The target is a DNA primase/polymerase bifunctional N-terminal domain-containing protein from Streptomyces.

Target sequence: MTPDSYVLPRPERERRAAAYEWLLTAAPDRQTAISEWRSPGVALLTAGVEWDAVRVPYDVLHPGFDRATTLQELVQRLGELKVGGSAFCDPYRPFMYLLVPPRTDKDWPRDLASARVECLGGTQPYVHHVGVPRLESVAPPGPFWLTPPDVIPQRHADPEHLYTLLHALLHAAPQQQADTPQVIA

Starting minibinder sequence: MLSFDELEEKLLKIAKKIAKERGADVDGPIFPYGKDTFWFIFHNEEKKSLIVSFVNGKLKSIKVY

Structure prediction before any mutation:
């Protein structure tokens, strides 16, 4: 018994094809990327060409998030935070990757790096490569898209909004002030 | 039975040896993708990338970009 073949309606096929062409612009080698999407389902693409990726640990998005956090919880949280743009997840580390314009890494502040929030781009010191799941991967197992670029109108999140949000999430936790007593009346 | 983290650490050691032998000894970000698939990325001084990939704990490919 073979699985049924999937044929998307024509407008969805055209949007998917356009999104794949956009992603393939970032492929070091087009045929290699297509082969990698067939097996193992993730293609290595070059950041800094059409997008940078802001990599965010799940527990920065919400302190209770971990490897057991569901797709539905991630989608709900992203909506609560009003983060636009395309996003995919690695559920094993776990991380979310949020796509932002290329060259965002040039001006991305590095103060969040201690929390493992990093902007992966293509400027100095080196060009990052990011494993990007095939567009059909929209659920576990494996890496998967939360907001695939073939179904949303704006593929990039706003990097200033995203930085401000992540900074606020990380600095909501109490921090001990050295040598300064805190007296709250 | 190795945990995901123990497997990753074991495979990273192997990948680092491979990368060093090929002159790619500047560590880049590590992007293990999938439960059974790991890609370890290394850079050389010319900023070319060496990608060492494992599937089910076995070396699958070594690619240069």
């Amino acid at each position: 018994m073979t699985p049924d073949s999937y044929v998307l309606p024509r407008p969805e096929r055209e949007r998917r094809a356009a999104a794949y062409e956009w992603l393939l612009t970032a492929a070091p080698d087009r045929q290699t990327a297509i082969s990698e999407w067939r097996s193992p389902g993730v293609a290595l693409l070059t950041a800094g060409v059409e997008w940078d990726a802001v990599r965010v640990p799940y527990d920065v998005l919400h302190p209770g998030f971990d490897r057991a956090t569901t797709l539905q919880e991630l989608v709900q949280r992203l909506g609560e935070l009003k983060v636009g743009g395309s996003a995919f997840c690695d559920p094993y580390r776990p991380f979310m990757y949020l796509l932002v314009p290329p060259r965002t890494d040039k001006d991305w502040p590095r103060d969040l790096a201690s929390a493992r929030v990093e902007c992966l781009g293509g400027t100095q010191p080196y060009v990052h490569h990011v494993g990007v799941p095939r567009l059909e991967s929209v659920a576990p197992p494996g890496p998967f898209w939360l907001t695939p670029p073939d179904v949303i109108p704006q593929r990039h999140a706003d990097p200033e909004h995203l930085y401000t949000l992540l900074h606020a999430l990380l600095h909501a936790a109490p921090q001990q002030q050295a040598d300064t007593p805190q007296v709250i009346a | 039975m190795l945990s995901f983290d123990e497997l990753e650490e074991k495979l990273l050691k192997i990948a680092k040896k491979i990368a060093k032998e090929r002159g790619a000894d500047v560590d880049g970000p590590i992007f293990p993708y999938g439960k059974d698939t790991f890609w370890f990325i290394f850079h050389n001084e010319e900023k070319k990338s060496l990608i060492v990939s494992f599937v089910n704990g076995k070396l699958k490919s070594i690619k240069v970009y």

All structures and binding effects described here, however plausible, are computed predictions and not measurements.

Under F31I+W39Q, the first trial, the predicted affinity of the binder falls. In the starting design, Phe31 on strand 1 rests against target Tyr97, and Trp39 on strand 2 covers target Glu36, Ala43 and Leu44. The variant cannot be placed reliably on the target, so the loss of aromatic surface is only a possible cause. The starting design remains the incumbent.

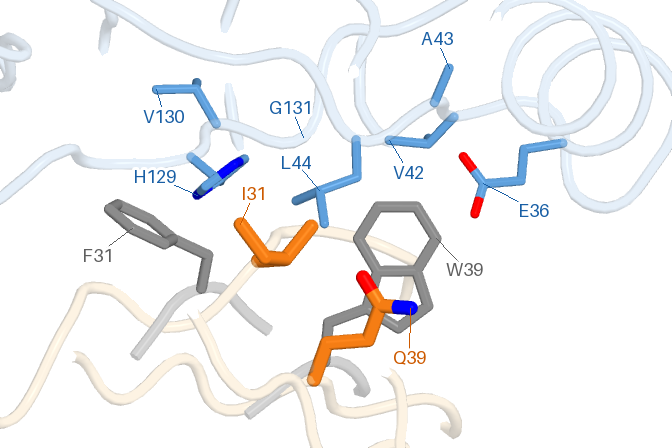
F31I+W39Q near target Glu36, Leu44 and His129, with old side chains in gray, new ones in orange and target residues in blue. Here and below, any dashes link polar atoms that lie close in one sampled model; the text counts only contacts that most of the models share.

H43W likely favors complex formation. On binder strand 2, His43 contacts only target Tyr126, whereas tryptophan keeps that contact, reaches target His128 and forms a hydrogen bond to the backbone of target Val127. The indole appears to suit this loop by combining a broad ring surface with a well-placed donor. H43W is carried forward.

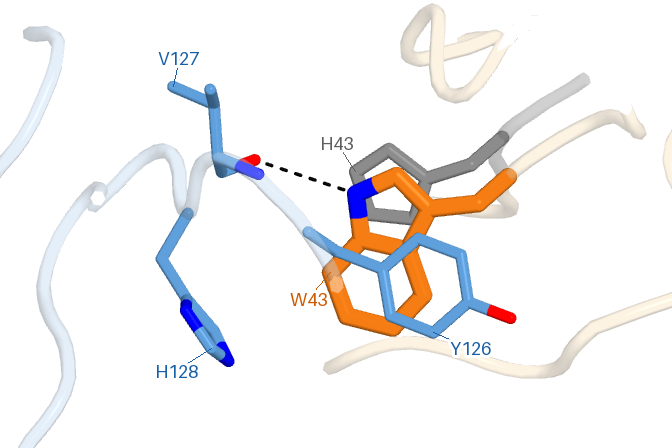
H43W beside target Tyr126, Val127 and His128.

Carrying W43H+Y65R, the binder forms a predicted interaction that is weaker than the incumbent's. On binder strand 4, Arg65 trades the tyrosine's contacts with target Pro28 and His129 for a salt bridge to target Glu36, along with packing and a backbone hydrogen bond at target Leu44. The restored His43, however, gives up target Val127 and His128, and the new arginine contacts apparently do not compensate.

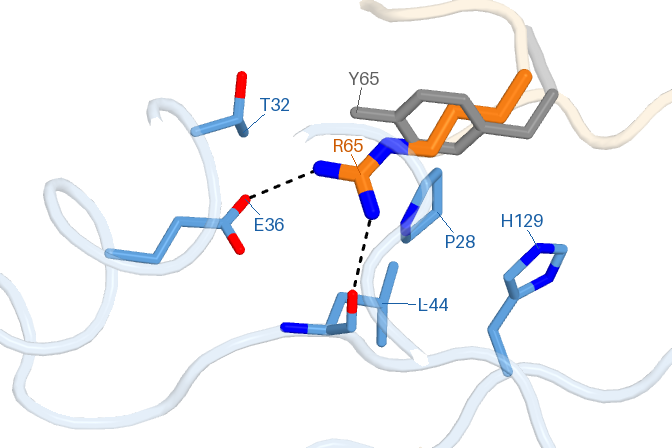
Y65R among target Pro28, Glu36, Leu44 and His129.

For W39A+W43H, the computed change in binding is a large decrease. Binder position 43 again retains only target Tyr126, and Ala39 makes no lasting contact where the tryptophan lay across target Glu36, Val42, Ala43 and Leu44. The drop exceeds the earlier gain from H43W, which suggests that truncating Trp39 adds a cost of its own in this background.

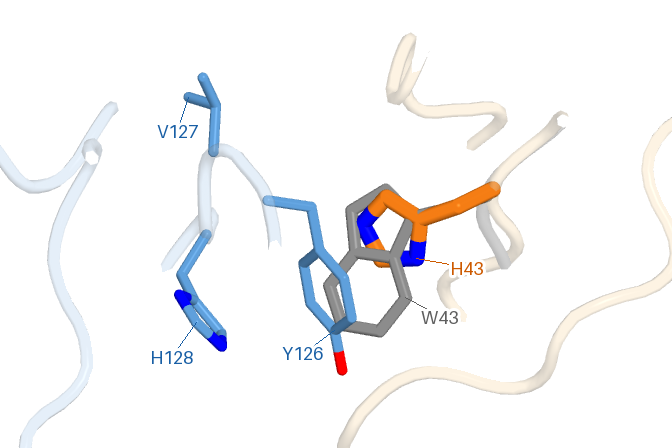
W43H beside target Tyr126, Val127 and His128.

Under W39I+I51Q, modelled affinity drops sharply. In the incumbent, both Trp39 and the strand 3 residue Ile51 lie against target Leu44. Shrinking one and making the other polar plausibly strips hydrophobic cover from that leucine, but the variant yields no dependable binding arrangement in which to check this.

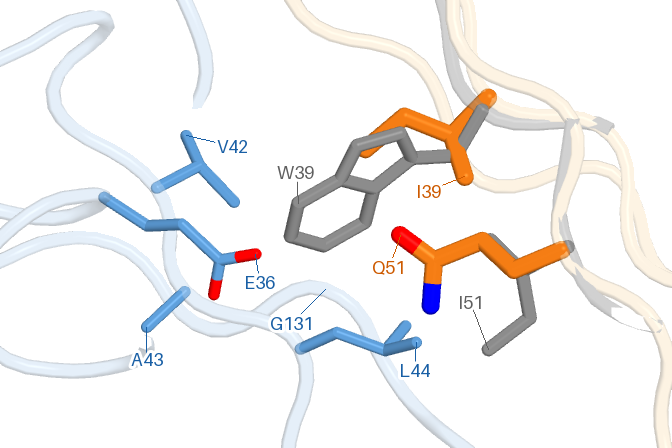
W39I+I51Q, laid onto the earlier design's pose, near target Glu36, Val42, Ala43 and Leu44.

E8W+S49T is predicted to strongly disfavor complex formation. Glu8 on binder helix 1 forms a salt bridge with target Arg93, which the neutral tryptophan only grazes. On binder strand 3, Thr49 leans on target His129 without the hydrogen bond that serine made, and binder Phe31 also loses target Leu44, His129 and Gly131. Either lost polar interaction could matter, and the trial does not separate them.

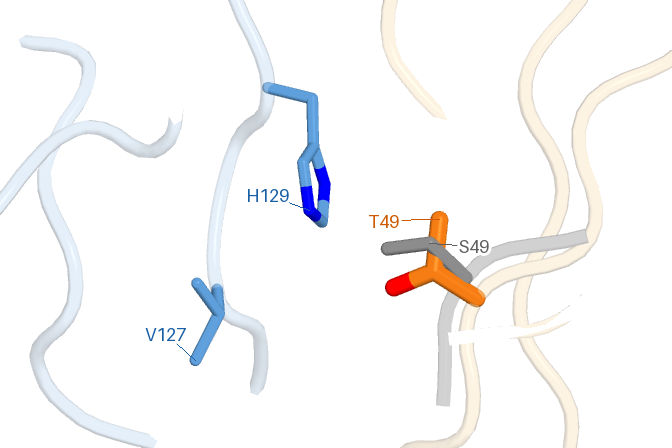
S49T beside target Val127 and His129.

Carrying F31H+W39A, the binder is expected to engage the target more strongly than the incumbent does. Binder Phe31 spreads over target Leu44, Tyr97 and His129 to Gly131. Histidine has a narrower footprint, on target His129 and Val130, but adds a hydrogen bond to the His129 backbone. Binder Ala39 keeps only target Leu44, which binder Tyr33 now also reaches.

W39A has thus appeared in both a large loss and a gain, so the tryptophan seems dispensable at least when binder His31 and Trp43 both bond to the target backbone. Neither edit can be credited alone, and both join H43W in the incumbent.

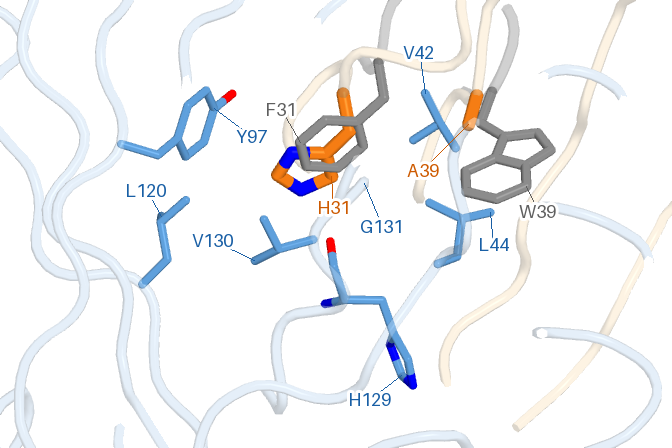
F31H+W39A among target Leu44, Tyr97, His129, Val130 and Gly131.

For F4W+Y33E, the predicted effect on binding is a large decrease. In the incumbent, Phe4 on helix 1 sits against target Tyr92, while Tyr33 on strand 1 hydrogen-bonds to target Glu36 and lies over target Pro40, Val42 and Leu44. Glutamate would bring a negative charge to a largely nonpolar patch beside another acid, and tryptophan may be too bulky at position 4. Both explanations are tentative, because the placement of the variant is uncertain.

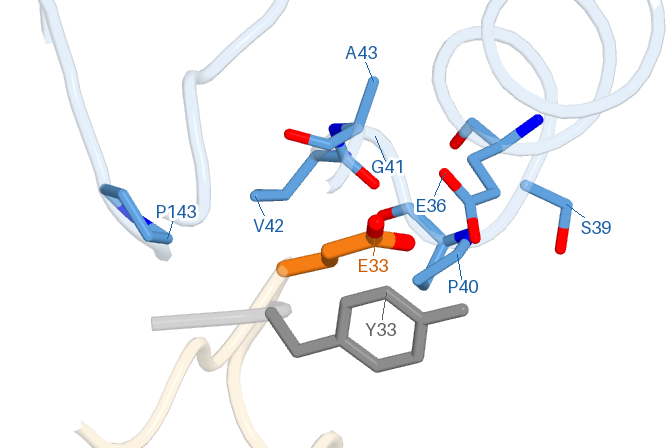
Y33E, laid onto the earlier design's pose, near target Glu36, Pro40 and Val42.

Under W43R, computed affinity moves steeply downward. No well-defined complex emerges, but the single edit ties the loss to binder position 43. Arginine is long and can donate hydrogen bonds, yet its flexible, charged side chain presumably cannot reproduce the fit of the indole against target Tyr126, His128 and the Val127 backbone.

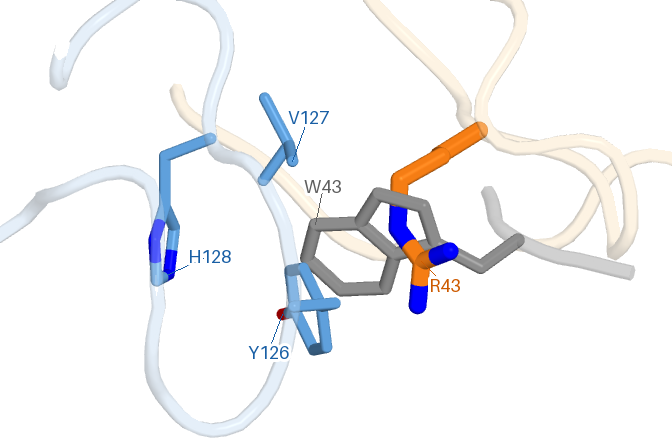
W43R beside target Tyr126, Val127 and His128.

H31S likely leaves complex formation about unchanged. Binder Ser31 gives up the histidine's contacts with target His129 and Val130, including the backbone hydrogen bond, and bonds instead to the backbone of target Gly131. A small polar residue therefore seems an adequate alternative here, although the incumbent keeps His31.

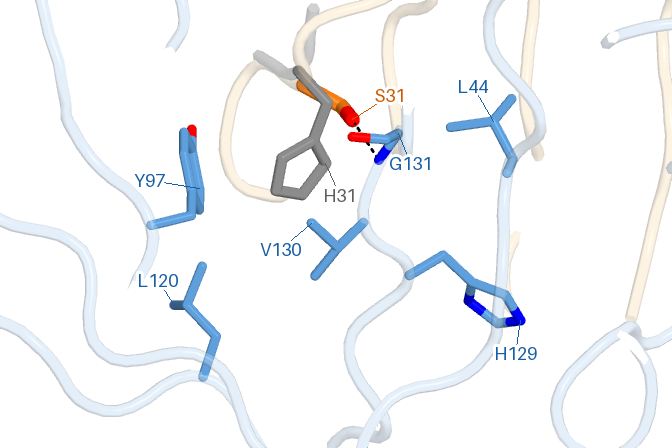
H31S near target His129, Val130 and Gly131.

Carrying D25V+K35P, the binder forms a much stronger modelled interaction than the incumbent. The contacts do not explain why. Position 25 on binder strand 1 has no persistent target partner before or after, and the loop residue at 35 goes from brushing target Tyr92, Pro141 and Gly142 to brushing Tyr92 alone. Binder Pro32 gains contact with that tyrosine, but some packing on target Leu44 and His128 is lost. Proline may stiffen the loop, and valine generally suits a strand better than aspartate, so the benefit could lie in the binder's own fold. Both edits are carried forward.

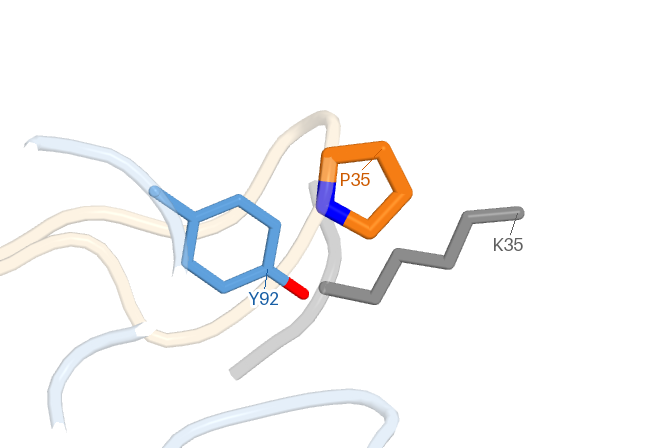
K35P beside target Tyr92, with the old binder laid onto the new pose.

For I30P+P35K, the computed change in binding is a decrease. Binder position 30 meets target Arg93 with either side chain, and the restored Lys35 rests on target Pro141. Binder Pro32 meanwhile leaves target Tyr92 and Arg93 for Tyr97 and Pro143. Proline lacks a backbone amide hydrogen and may distort strand 1 at position 30, but removing the loop proline could equally be responsible.

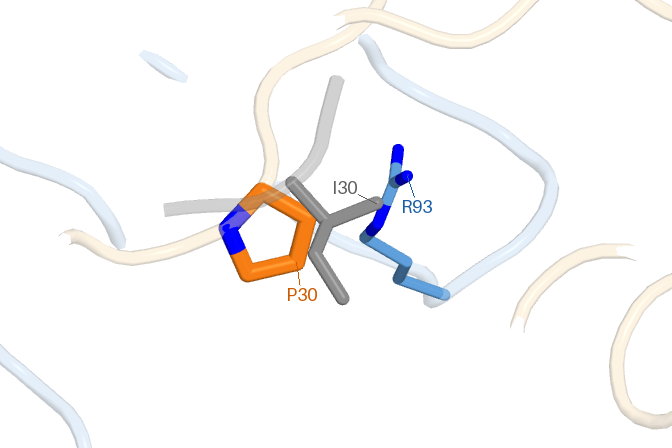
I30P beside target Arg93.

Under H31A+P32L, predicted affinity falls a long way. Binder Ala31 loses the hydrogen bond to the target His129 backbone and the contact with Val130, and merely skims target Arg93. Binder Pro32 nestles against target Asp90, Tyr92 and Arg93, whereas leucine makes only glancing contact with target Val42 and Gly131. Strand 1 seems to lose its hold at both positions, with the share of each edit unknown.

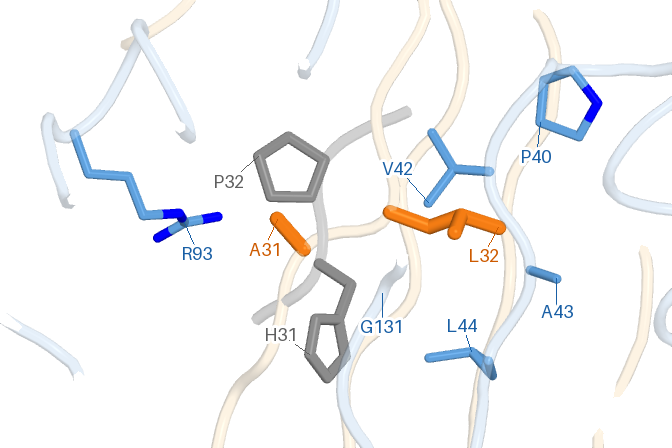
H31A+P32L near target Val42, Arg93 and Gly131, with the old binder laid onto the new pose.

V26K+P29D is expected to favor complex formation. Both sites lie on binder strand 1, and Lys26 contacts target Tyr126 as the valine did. Pro29 scarcely reaches target Arg55, whereas aspartate forms a salt bridge with it and a hydrogen bond to target His128. Binder His31 also gains target Leu44, and binder Lys47 gains target Pro125. The new charge pair is a plausible contributor, though no variant isolates it. Both edits enter the incumbent.

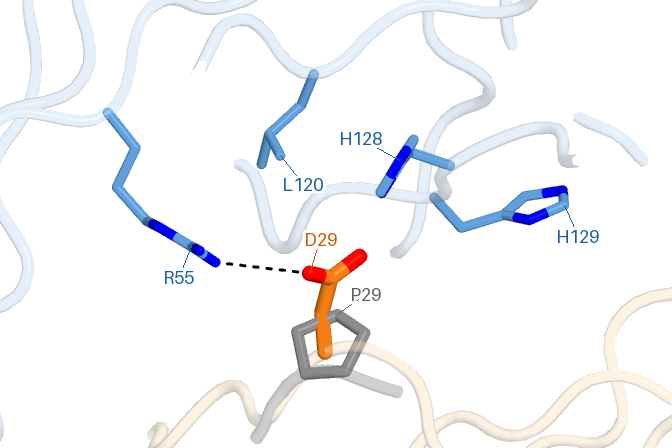
P29D near target Arg55, Leu120, His128 and His129.

Carrying W43V, the binder has a weaker predicted interaction than the incumbent. Valine is hydrophobic and well suited to a strand, but it reaches only target Tyr126 and cannot donate the hydrogen bond to the target Val127 backbone. Binder Ser49 also loses its bond to that backbone, and binder Asp29 its bond to target His128, suggesting that the tryptophan helps align its neighbors with the loop.

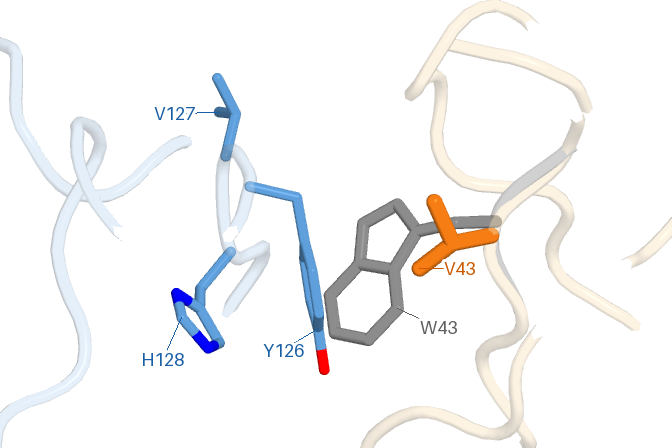
W43V beside target Tyr126, Val127 and His128.

For H31Q, the modelled effect on binding is a decrease. Binder Gln31 still contacts target Leu44, His129 and Val130, but its hydrogen bond moves to the backbone of target Gly131. Serine makes the same switch without evident cost in an earlier background, so the switch alone is an unlikely cause. The longer glutamine may instead displace the strand, since binder Asp29 loses its bond to target His128 and binder Pro32 again leaves target Tyr92 and Arg93.

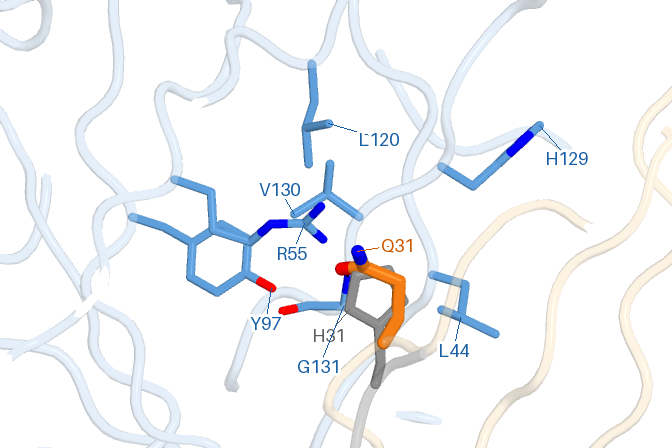
H31Q among target Leu44, His129, Val130 and Gly131.

Under H31T+W43R, expected affinity declines sharply. Binder Thr31 touches target Gly131 and bonds to its backbone, in place of the histidine's contacts with target Leu44, His129 and Val130. Binder Arg43 retains only target Tyr126, and the bond from binder Asp29 to target His128 disappears. The earlier large loss with W43R alone suggests that arginine could account for this result, leaving the effect of threonine unresolved.

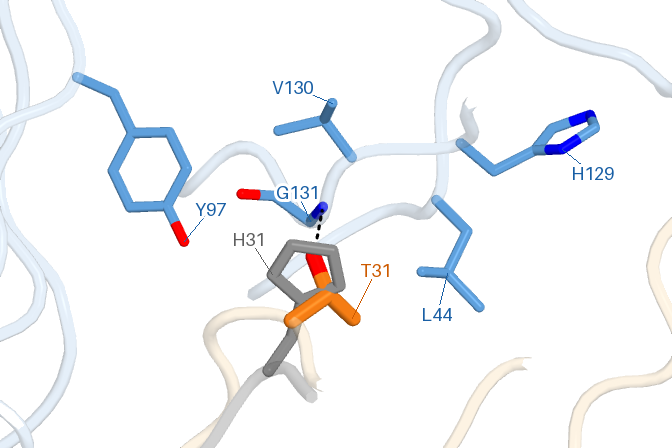
H31T among target Leu44, Tyr97, His129, Val130 and Gly131.

The best design overall carries D25V+V26K+P29D+F31H+K35P+W39A+H43W. It is predicted to bind far better than the starting design, and its interface is modelled with confidence.

Final sequence: MLSFDELEEKLLKIAKKIAKERGAVKDGDIHPYGPDTFAFIFWNEEKKSLIVSFVNGKLKSIKVY

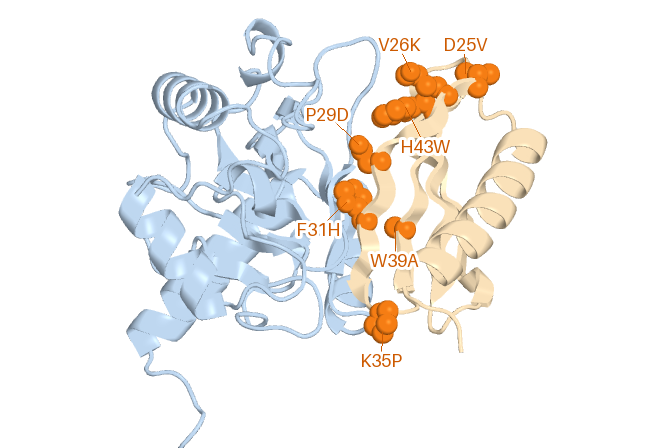
The whole final complex, with the target in pale blue, the binder in pale orange and the side chains that differ from the start as orange spheres.

The predictions favor a binder that follows the target segment from Tyr126 to Gly131, combining close packing with hydrogen bonds to its backbone. The clearest preference is for tryptophan at binder position 43, where histidine, valine and especially arginine fare worse. Binder position 31 does best with a compact hydrogen-bonding residue, histidine or serine, and less well with glutamine. With His31 and Trp43 in place, alanine suffices at position 39, although every replacement of Trp39 without His31 belongs to a poorer variant.

The remaining preferences rest on paired edits and are less certain. They include acidic binder residues opposite target arginines, Asp29 for Arg55 and Glu8 for Arg93, and a small hydroxyl side chain at binder position 49 for target His129. Nonpolar packing comes from binder Pro32 and Phe4 at target Tyr92, binder Tyr33 at target Pro40 and Val42, and binder Ile51 at target Leu44. Binder Val25 and Pro35 are favored together despite making little contact. The predictions argue against trading the polar pairings for bulk, placing charged or polar replacements at binder positions 33 and 51, and making edits that pull binder Pro32 away from target Tyr92 and Arg93.